The target is a WYL domain-containing protein from Vibrio, possibly just one domain of it.

Target sequence: MALPTIREWSDEQRQVLNAVHTALLHNRMLKISSQVLQQEKALIEPLGLSVQCDALLLLFRLSGQHTIRTLALPLIDEASVSTFSFTYPTDFNVERFMREHAEIRASQI

Starting nanobody, numbered sequentially along the chain: QVQLVETGGGLVQAGGSLRLSCATSGFSIKYLEMGWYRQAPGKERELVASIDADGNPKYADSVKGRFTISRDNAKNTISLEMNSLKPDDTAVYYCNILPGVGFVLNNWGQGTQVTVSS

Structure prediction before any mutation:
Amino acid sequence: MALPTIREWSDEQRQVLNAVHTALLHNRMLKISSQVLQQEKALIEPLGLSVQCDALLLLFRLSGQHTIRTLALPLIDEASVSTFSFTYPTDFNVERFMREHAEIRASQI
Amino acid sequence: QVQLVETGGGLVQAGGSLRLSCATSGFSIKYLEMGWYRQAPGKERELVASIDADGNPKYADSVKGRFTISRDNAKNTISLEMNSLKPDDTAVYYCNILPGVGFVLNNWGQGTQVTVSS
Repeated sequence: MALPTIREWSDEQRQVLNAVHTALLHNRMLKISSQVLQQEKALIEPLGLSVQCDALLLLFRLSGQHTIRTLALPLIDEASVSTFSFTYPTDFNVERFMREHAEIRASQI
Repeated sequence: QVQLVETGGGLVQAGGSLRLSCATSGFSIKYLEMGWYRQAPGKERELVASIDADGNPKYADSVKGRFTISRDNAKNTISLEMNSLKPDDTAVYYCNILPGVGFVLNNWGQGTQVTVSS
């Protein structure tokens, strides 16, 4: 399975990716909407992106929580960069986290 | 390989106490919500207590005030302290992750039997 290229994405999906990338670059929080999260506009701390065989995954925490979640970008309906910054967790590494949790990851379409 | 090993069960009289422990390997619990589940004969497995990555617990109404869940990230373990045990608490107890956005574990440990006699 190949990950679709960004040029095949809708304008809405490209806007989501742009917001995610900007927030990651500047250590900013994001406001996101996704039916998976059961919150219409969740304030999150984006931690990184990981490429999986069927999706580009955003690793993140809900604001004020340490639980790490992953969400495939196509499942994000809207994203906007918040004016709030956050402190990236000490000793966190996306590649190590994904490797350590490879056997418990769920497919997300 | 993922492994979940539950220990600490046994036979105890009503009103007694037990402490369960769950050793996990093959993944880190540090950033995950973890839970204790139980299954009595003829019933479905049910969540009894959970603890999020911040250490905030939640409990089923039937055990609230009697059970205490805890986690030790350095040892990759969770524990369940059970006090004021009742015969209705008799079950096999299991630990696992709580299914979250992006994570699921369909494998279960053997569990540990808790039997509470009158």

Nothing here is measured: every structure and every effect on binding is a prediction.

True or false: with A53Y in CDR2 and F103V in CDR3, the binder is predicted to bind less tightly than the starting design.

Result: True, far less tightly. Originally, Ala53 rests against the target's His66 and Thr67, and Phe103 against its Ile68, Thr70, Phe97 and Ile104. The variant cannot be placed reliably. Crowding at 53 or lost hydrophobic contact at 103 could be responsible, and both edits are dropped.

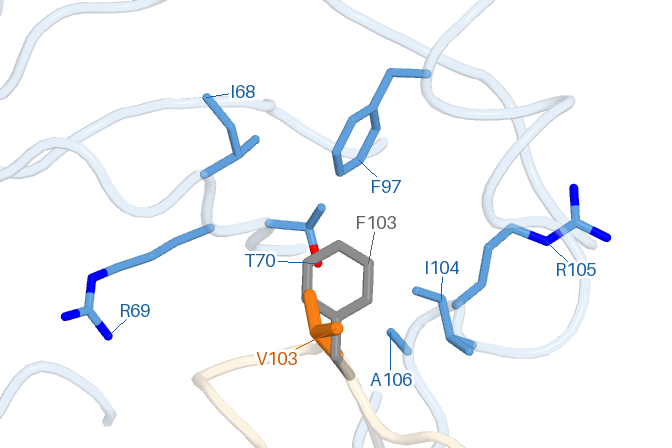
F103V near target Ile68, Thr70, Phe97 and Ile104, with the old side chain gray, the new one orange and target residues blue. Only one of the repeated predictions is pictured each time, with dashes for its possible hydrogen bonds; the description keeps to bonds found in a majority of the models.

Does predicted binding get worse or better with V101S in CDR3?

Result: Better, most likely. Valine touches the target's Val36, Leu37 and Leu71. Serine instead lies against target Arg69 and forms a backbone-to-backbone hydrogen bond with Thr70, suggesting that the smaller, polar residue lets the loop settle along this strand. This variant becomes the working design.

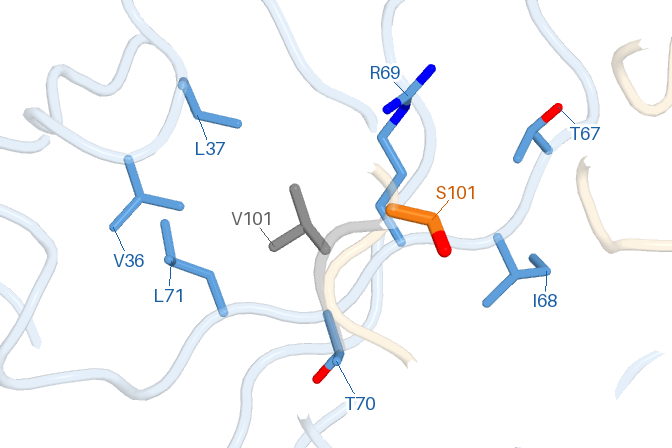
V101S near target Val36, Leu37, Arg69, Thr70 and Leu71.

Which label fits E33D in CDR1: beneficial, detrimental or neutral?

Result: Beneficial, as predicted binding improves. Glutamate only grazes target Thr67, whereas the shorter aspartate sits against it and makes a hydrogen bond. In this setting, that apparently outweighs losing the bond from the binder's Ala53 backbone to the same threonine. E33D is kept.

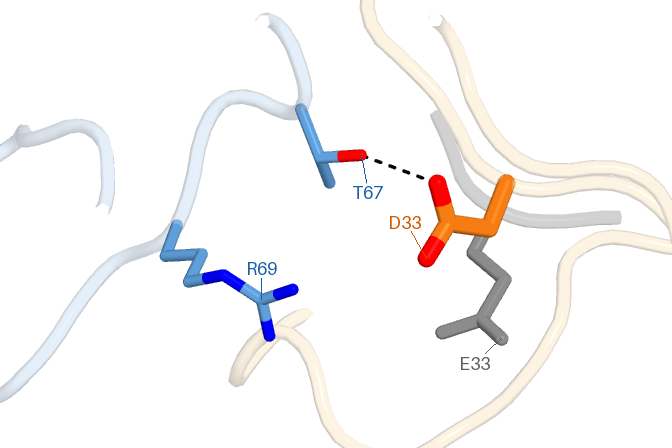
E33D beside target Thr67 and Arg69.

How do L32G in CDR1 and G100R in CDR3 look for binding?

Result: Poor; predicted binding deteriorates sharply, and no dependable pose emerges. Beforehand, Leu32 just brushes the target's His101 and Ile104, and Gly100 its Arg69. Losing leucine may loosen CDR1, or the new arginine may crowd and repel Arg69. Neither edit is kept.

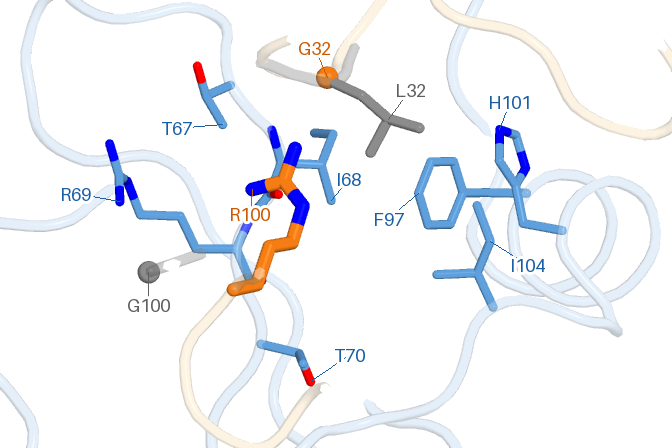
G100R and L32G, laid onto the earlier design's pose, near target Arg69, His101 and Ile104.

In what direction, if any, would V104I in CDR3 move binding?

Result: Neither way; the prediction stays about level. Both residues pair their backbone with that of target Arg105 and lean on Arg105 and Ser107. The extra carbon finds no new partner, and valine stays.

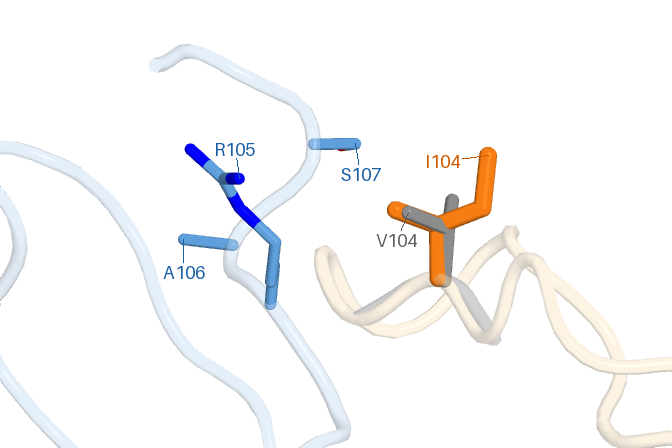
V104I beside target Arg105, Ala106 and Ser107.

How does D33A fare against the working design?

Result: It fares worse in the prediction. Alanine cannot make aspartate's side-chain hydrogen bond and scarcely reaches target Thr67. The binder's Ala53 regains its backbone bond to Thr67, apparently too little to compensate, so Asp33 stays.

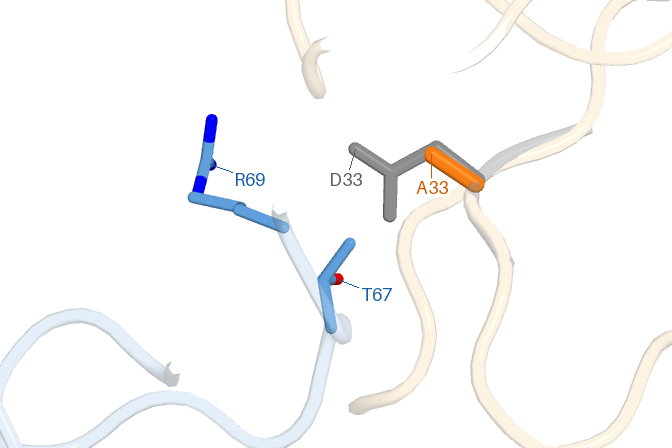
D33A beside target Thr67 and Arg69.

True or false: with L98A and N106D, both in CDR3, the binder is predicted to bind less tightly than the working design.

Result: False; it is predicted to bind more tightly. Neither residue at 98 has lasting contact with the target, nor does Asn106, but the negatively charged Asp106 forms a salt bridge with target Arg105. The binder's Ala53 also recovers its bond to Thr67, and its Ile97 meets target Ile104. The salt bridge is a plausible cause, though neither edit is tested alone. Both join the working design.

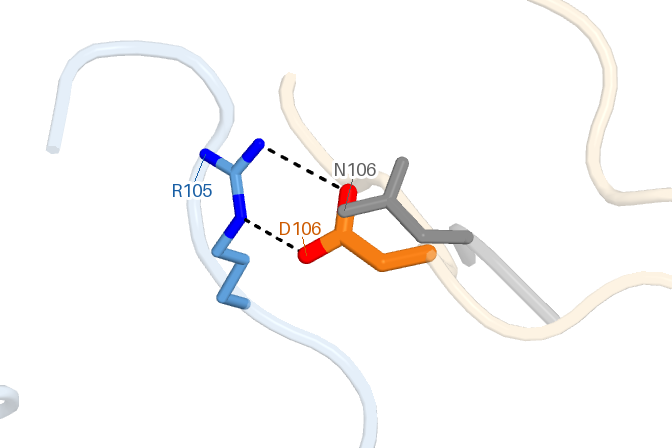
N106D beside target Arg105.

Does predicted binding get worse or better with G100S in CDR3?

Result: Worse, most likely. Serine preserves the backbone hydrogen bond that Gly100 now makes to target Arg69, but the neighboring Ser101 loses its contact with that arginine. Even a small side chain may disturb the loop here, so glycine stays.

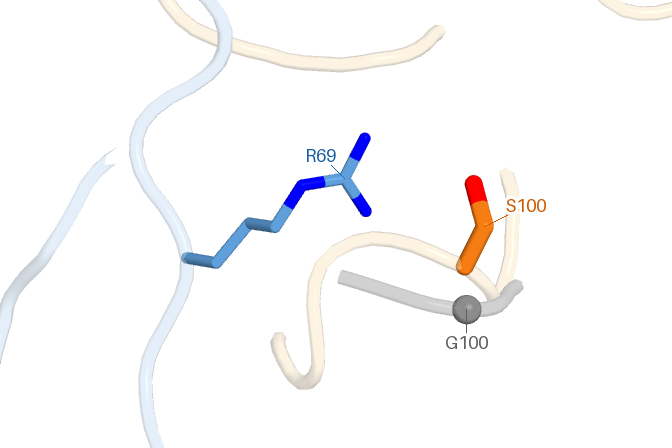
G100S beside target Arg69.

Is A53F in CDR2 beneficial, detrimental or neutral?

Result: Detrimental, with a large predicted loss. Alanine fits against target His66 and Thr67, bonding to the latter through its backbone. Phenylalanine retains only the His66 contact, and the binder's Asp54 loses its hydrogen bond to the His66 backbone. The binder's Tyr31 gains a bond to the backbone of target Asp91, but the ring at 53 seems too bulky for this spot. Alanine stays.

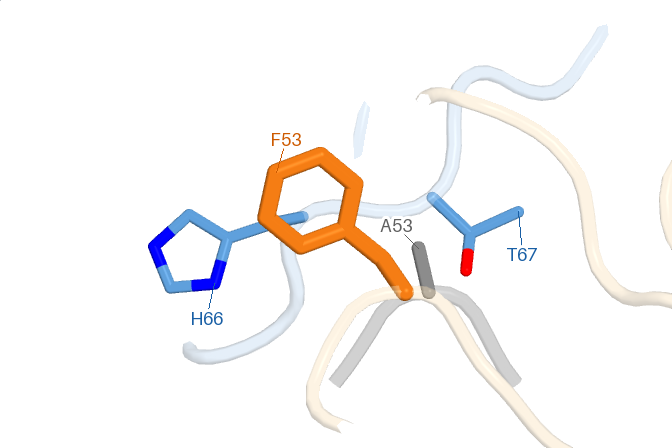
A53F beside target His66 and Thr67.

How do S101G and F103Q, both in CDR3, look for binding?

Result: Poor; predicted binding falls steeply. Gly101 keeps the backbone bond to target Thr70 but loses contact with Arg69. Gln103 still touches target Thr70 and Ile104 and bonds to the Ile68 backbone, yet gives up phenylalanine's packing against Ile68, Arg69 and Phe97. New hydrogen bonds from the binder's Tyr31 and Gly102 do not rescue it. A polar amide probably suits this largely hydrophobic patch badly, though either edit may contribute. Both are dropped.

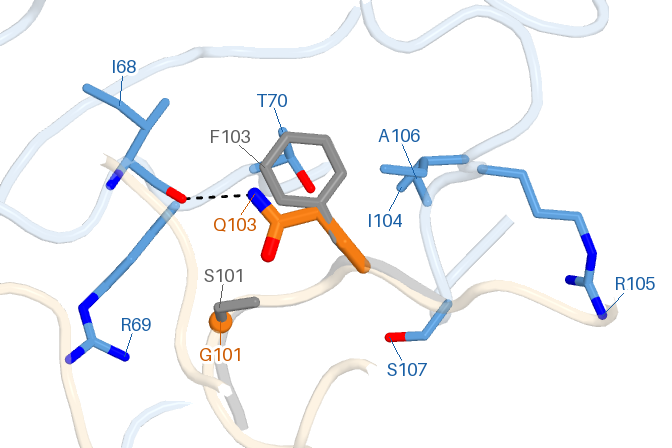
F103Q and S101G near target Ile68, Arg69, Thr70 and Ile104.

Which way, if any, would Y31P in CDR1 move binding?

Result: Far downward in the prediction, with no trustworthy pose. Tyrosine nestles against the target's Ile68, Phe92 and Phe97 and pairs its backbone with that of Ile68. Proline lacks both an aromatic ring and a backbone NH, so it could undo both interactions. Tyr31 stays.

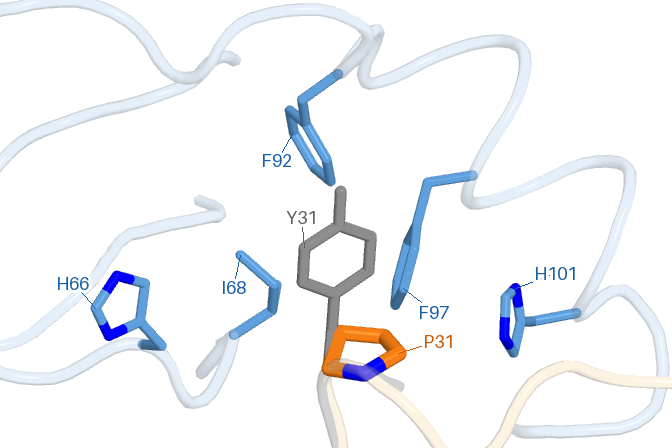
Y31P, laid onto the earlier design's pose, near target Ile68, Phe92 and Phe97.

How does G102S in CDR3 fare against the working design?

Result: It fares worse in the prediction. Serine keeps glycine's backbone bonds to target Ser107, adds contacts with Arg69 and Thr70, and bonds to the Thr70 backbone. However, the binder's Ser101 loses its hold on both of those residues, and its Phe27 leaves target Ile104. The new side chain seems to gain at its neighbor's expense, and Gly102 stays.

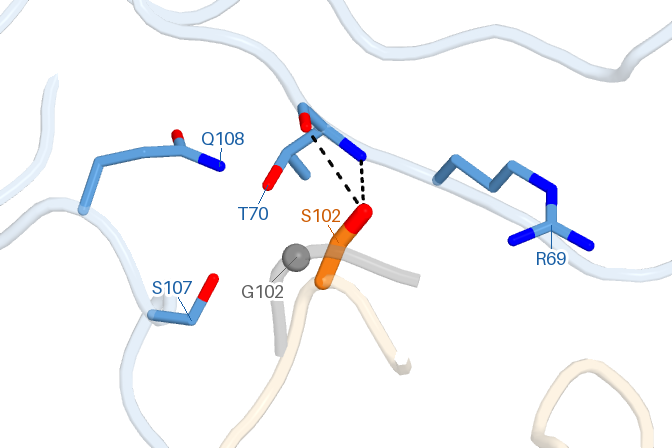
G102S near target Arg69, Thr70 and Ser107.

True or false: combining S101G with G102S is predicted to give looser binding than the working design.

Result: True. Ser102 makes the same contacts as before, while Gly101 lacks the backbone bond to target Thr70 and only skims Arg69 and Ser107. The binder's Gly100 and Phe103 also lose their links to Arg69. Swapping the order of serine and glycine appears to weaken the loop's fit, so neither edit is kept.

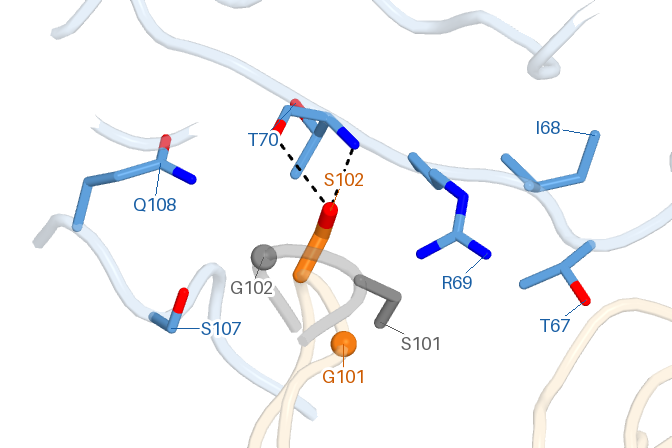
G102S and S101G near target Arg69, Thr70 and Ser107.

Does predicted binding get worse or better with S28Q in CDR1 and F103D in CDR3?

Result: Much worse, most likely, and the binder's position becomes uncertain. Ser28 contacts target His101 through its backbone, which glutamine could in principle also do. Aspartate replaces the ring lying among target Ile68, Phe97 and Ile104 with a charge, making it the likelier culprit, though it is not tested alone. Both edits are dropped.

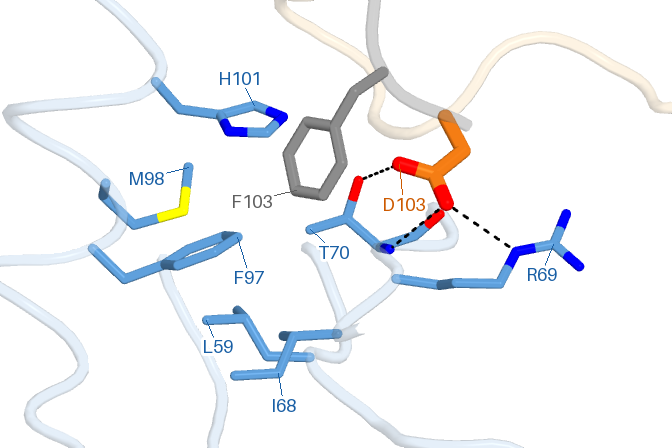
F103D near target Ile68, Thr70 and Phe97.

Is F27M in CDR1 beneficial, detrimental or neutral?

Result: Neutral, with predicted binding about the same. Phenylalanine touches target His101 and Ile104, and methionine only His101, while the binder's Asp33 gains a salt bridge to target Arg69. The loss and gain may cancel. Phe27 stays.

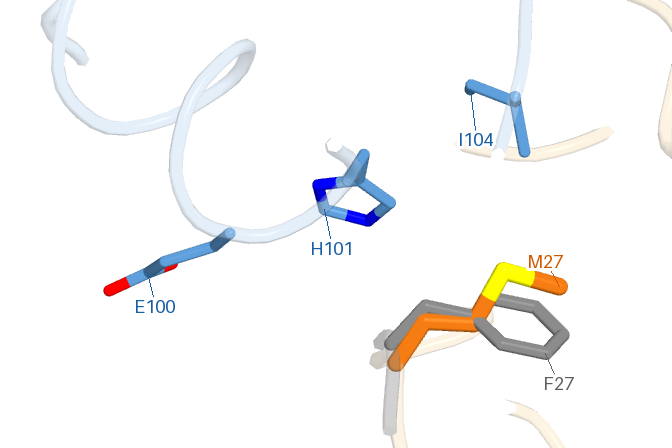
F27M near target His101 and Ile104.

How does D33E in CDR1 look for binding?

Result: Unremarkable, with predicted binding essentially unchanged. Glutamate gives up aspartate's hydrogen bond to target Thr67 and only grazes Thr67 and Arg69. The contacts do not explain why this costs nothing when E33D helped earlier; the preference may depend on the edits made since. Asp33 stays.

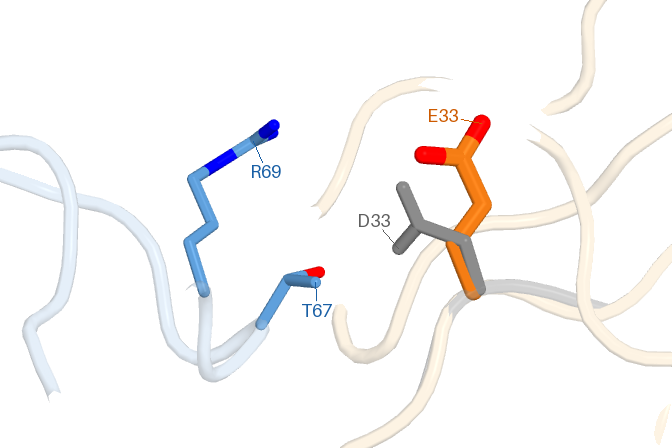
D33E beside target Thr67 and Arg69.

The best design overall carries E33D, L98A, V101S and N106D. It has a confidently modelled interface and is predicted to bind far better than the start.

Final sequence: QVQLVETGGGLVQAGGSLRLSCATSGFSIKYLDMGWYRQAPGKERELVASIDADGNPKYADSVKGRFTISRDNAKNTISLEMNSLKPDDTAVYYCNIAPGSGFVLDNWGQGTQVTVSS

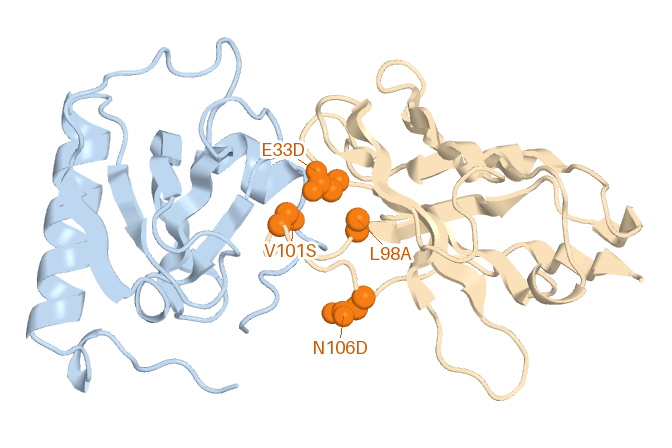
The whole final complex, with the target pale blue, the binder pale orange and side chains that differ from the start as orange spheres.

The predictions favor a binder with aromatic side chains at 31 and 103, covering the target's hydrophobic Ile68, Phe92, Phe97 and Ile104. Every variant that replaces either ring does far worse, although position 103 is never changed alone. They also favor a compact Gly100, Ser101 and Gly102, whose backbones bond to target Arg69, Thr70 and Ser107, and a small Ala53 that accompanies Asp54's bonds to target His66.

Acidic residues suit position 106, facing target Arg105, and position 33, near target Thr67, where aspartate's advantage over glutamate depends on context. Methionine at 27 and isoleucine at 104 are tolerated without gain. The predictions argue against bulk at 53, side chains at 100 or 102, proline at 31, and small or polar replacements at 103.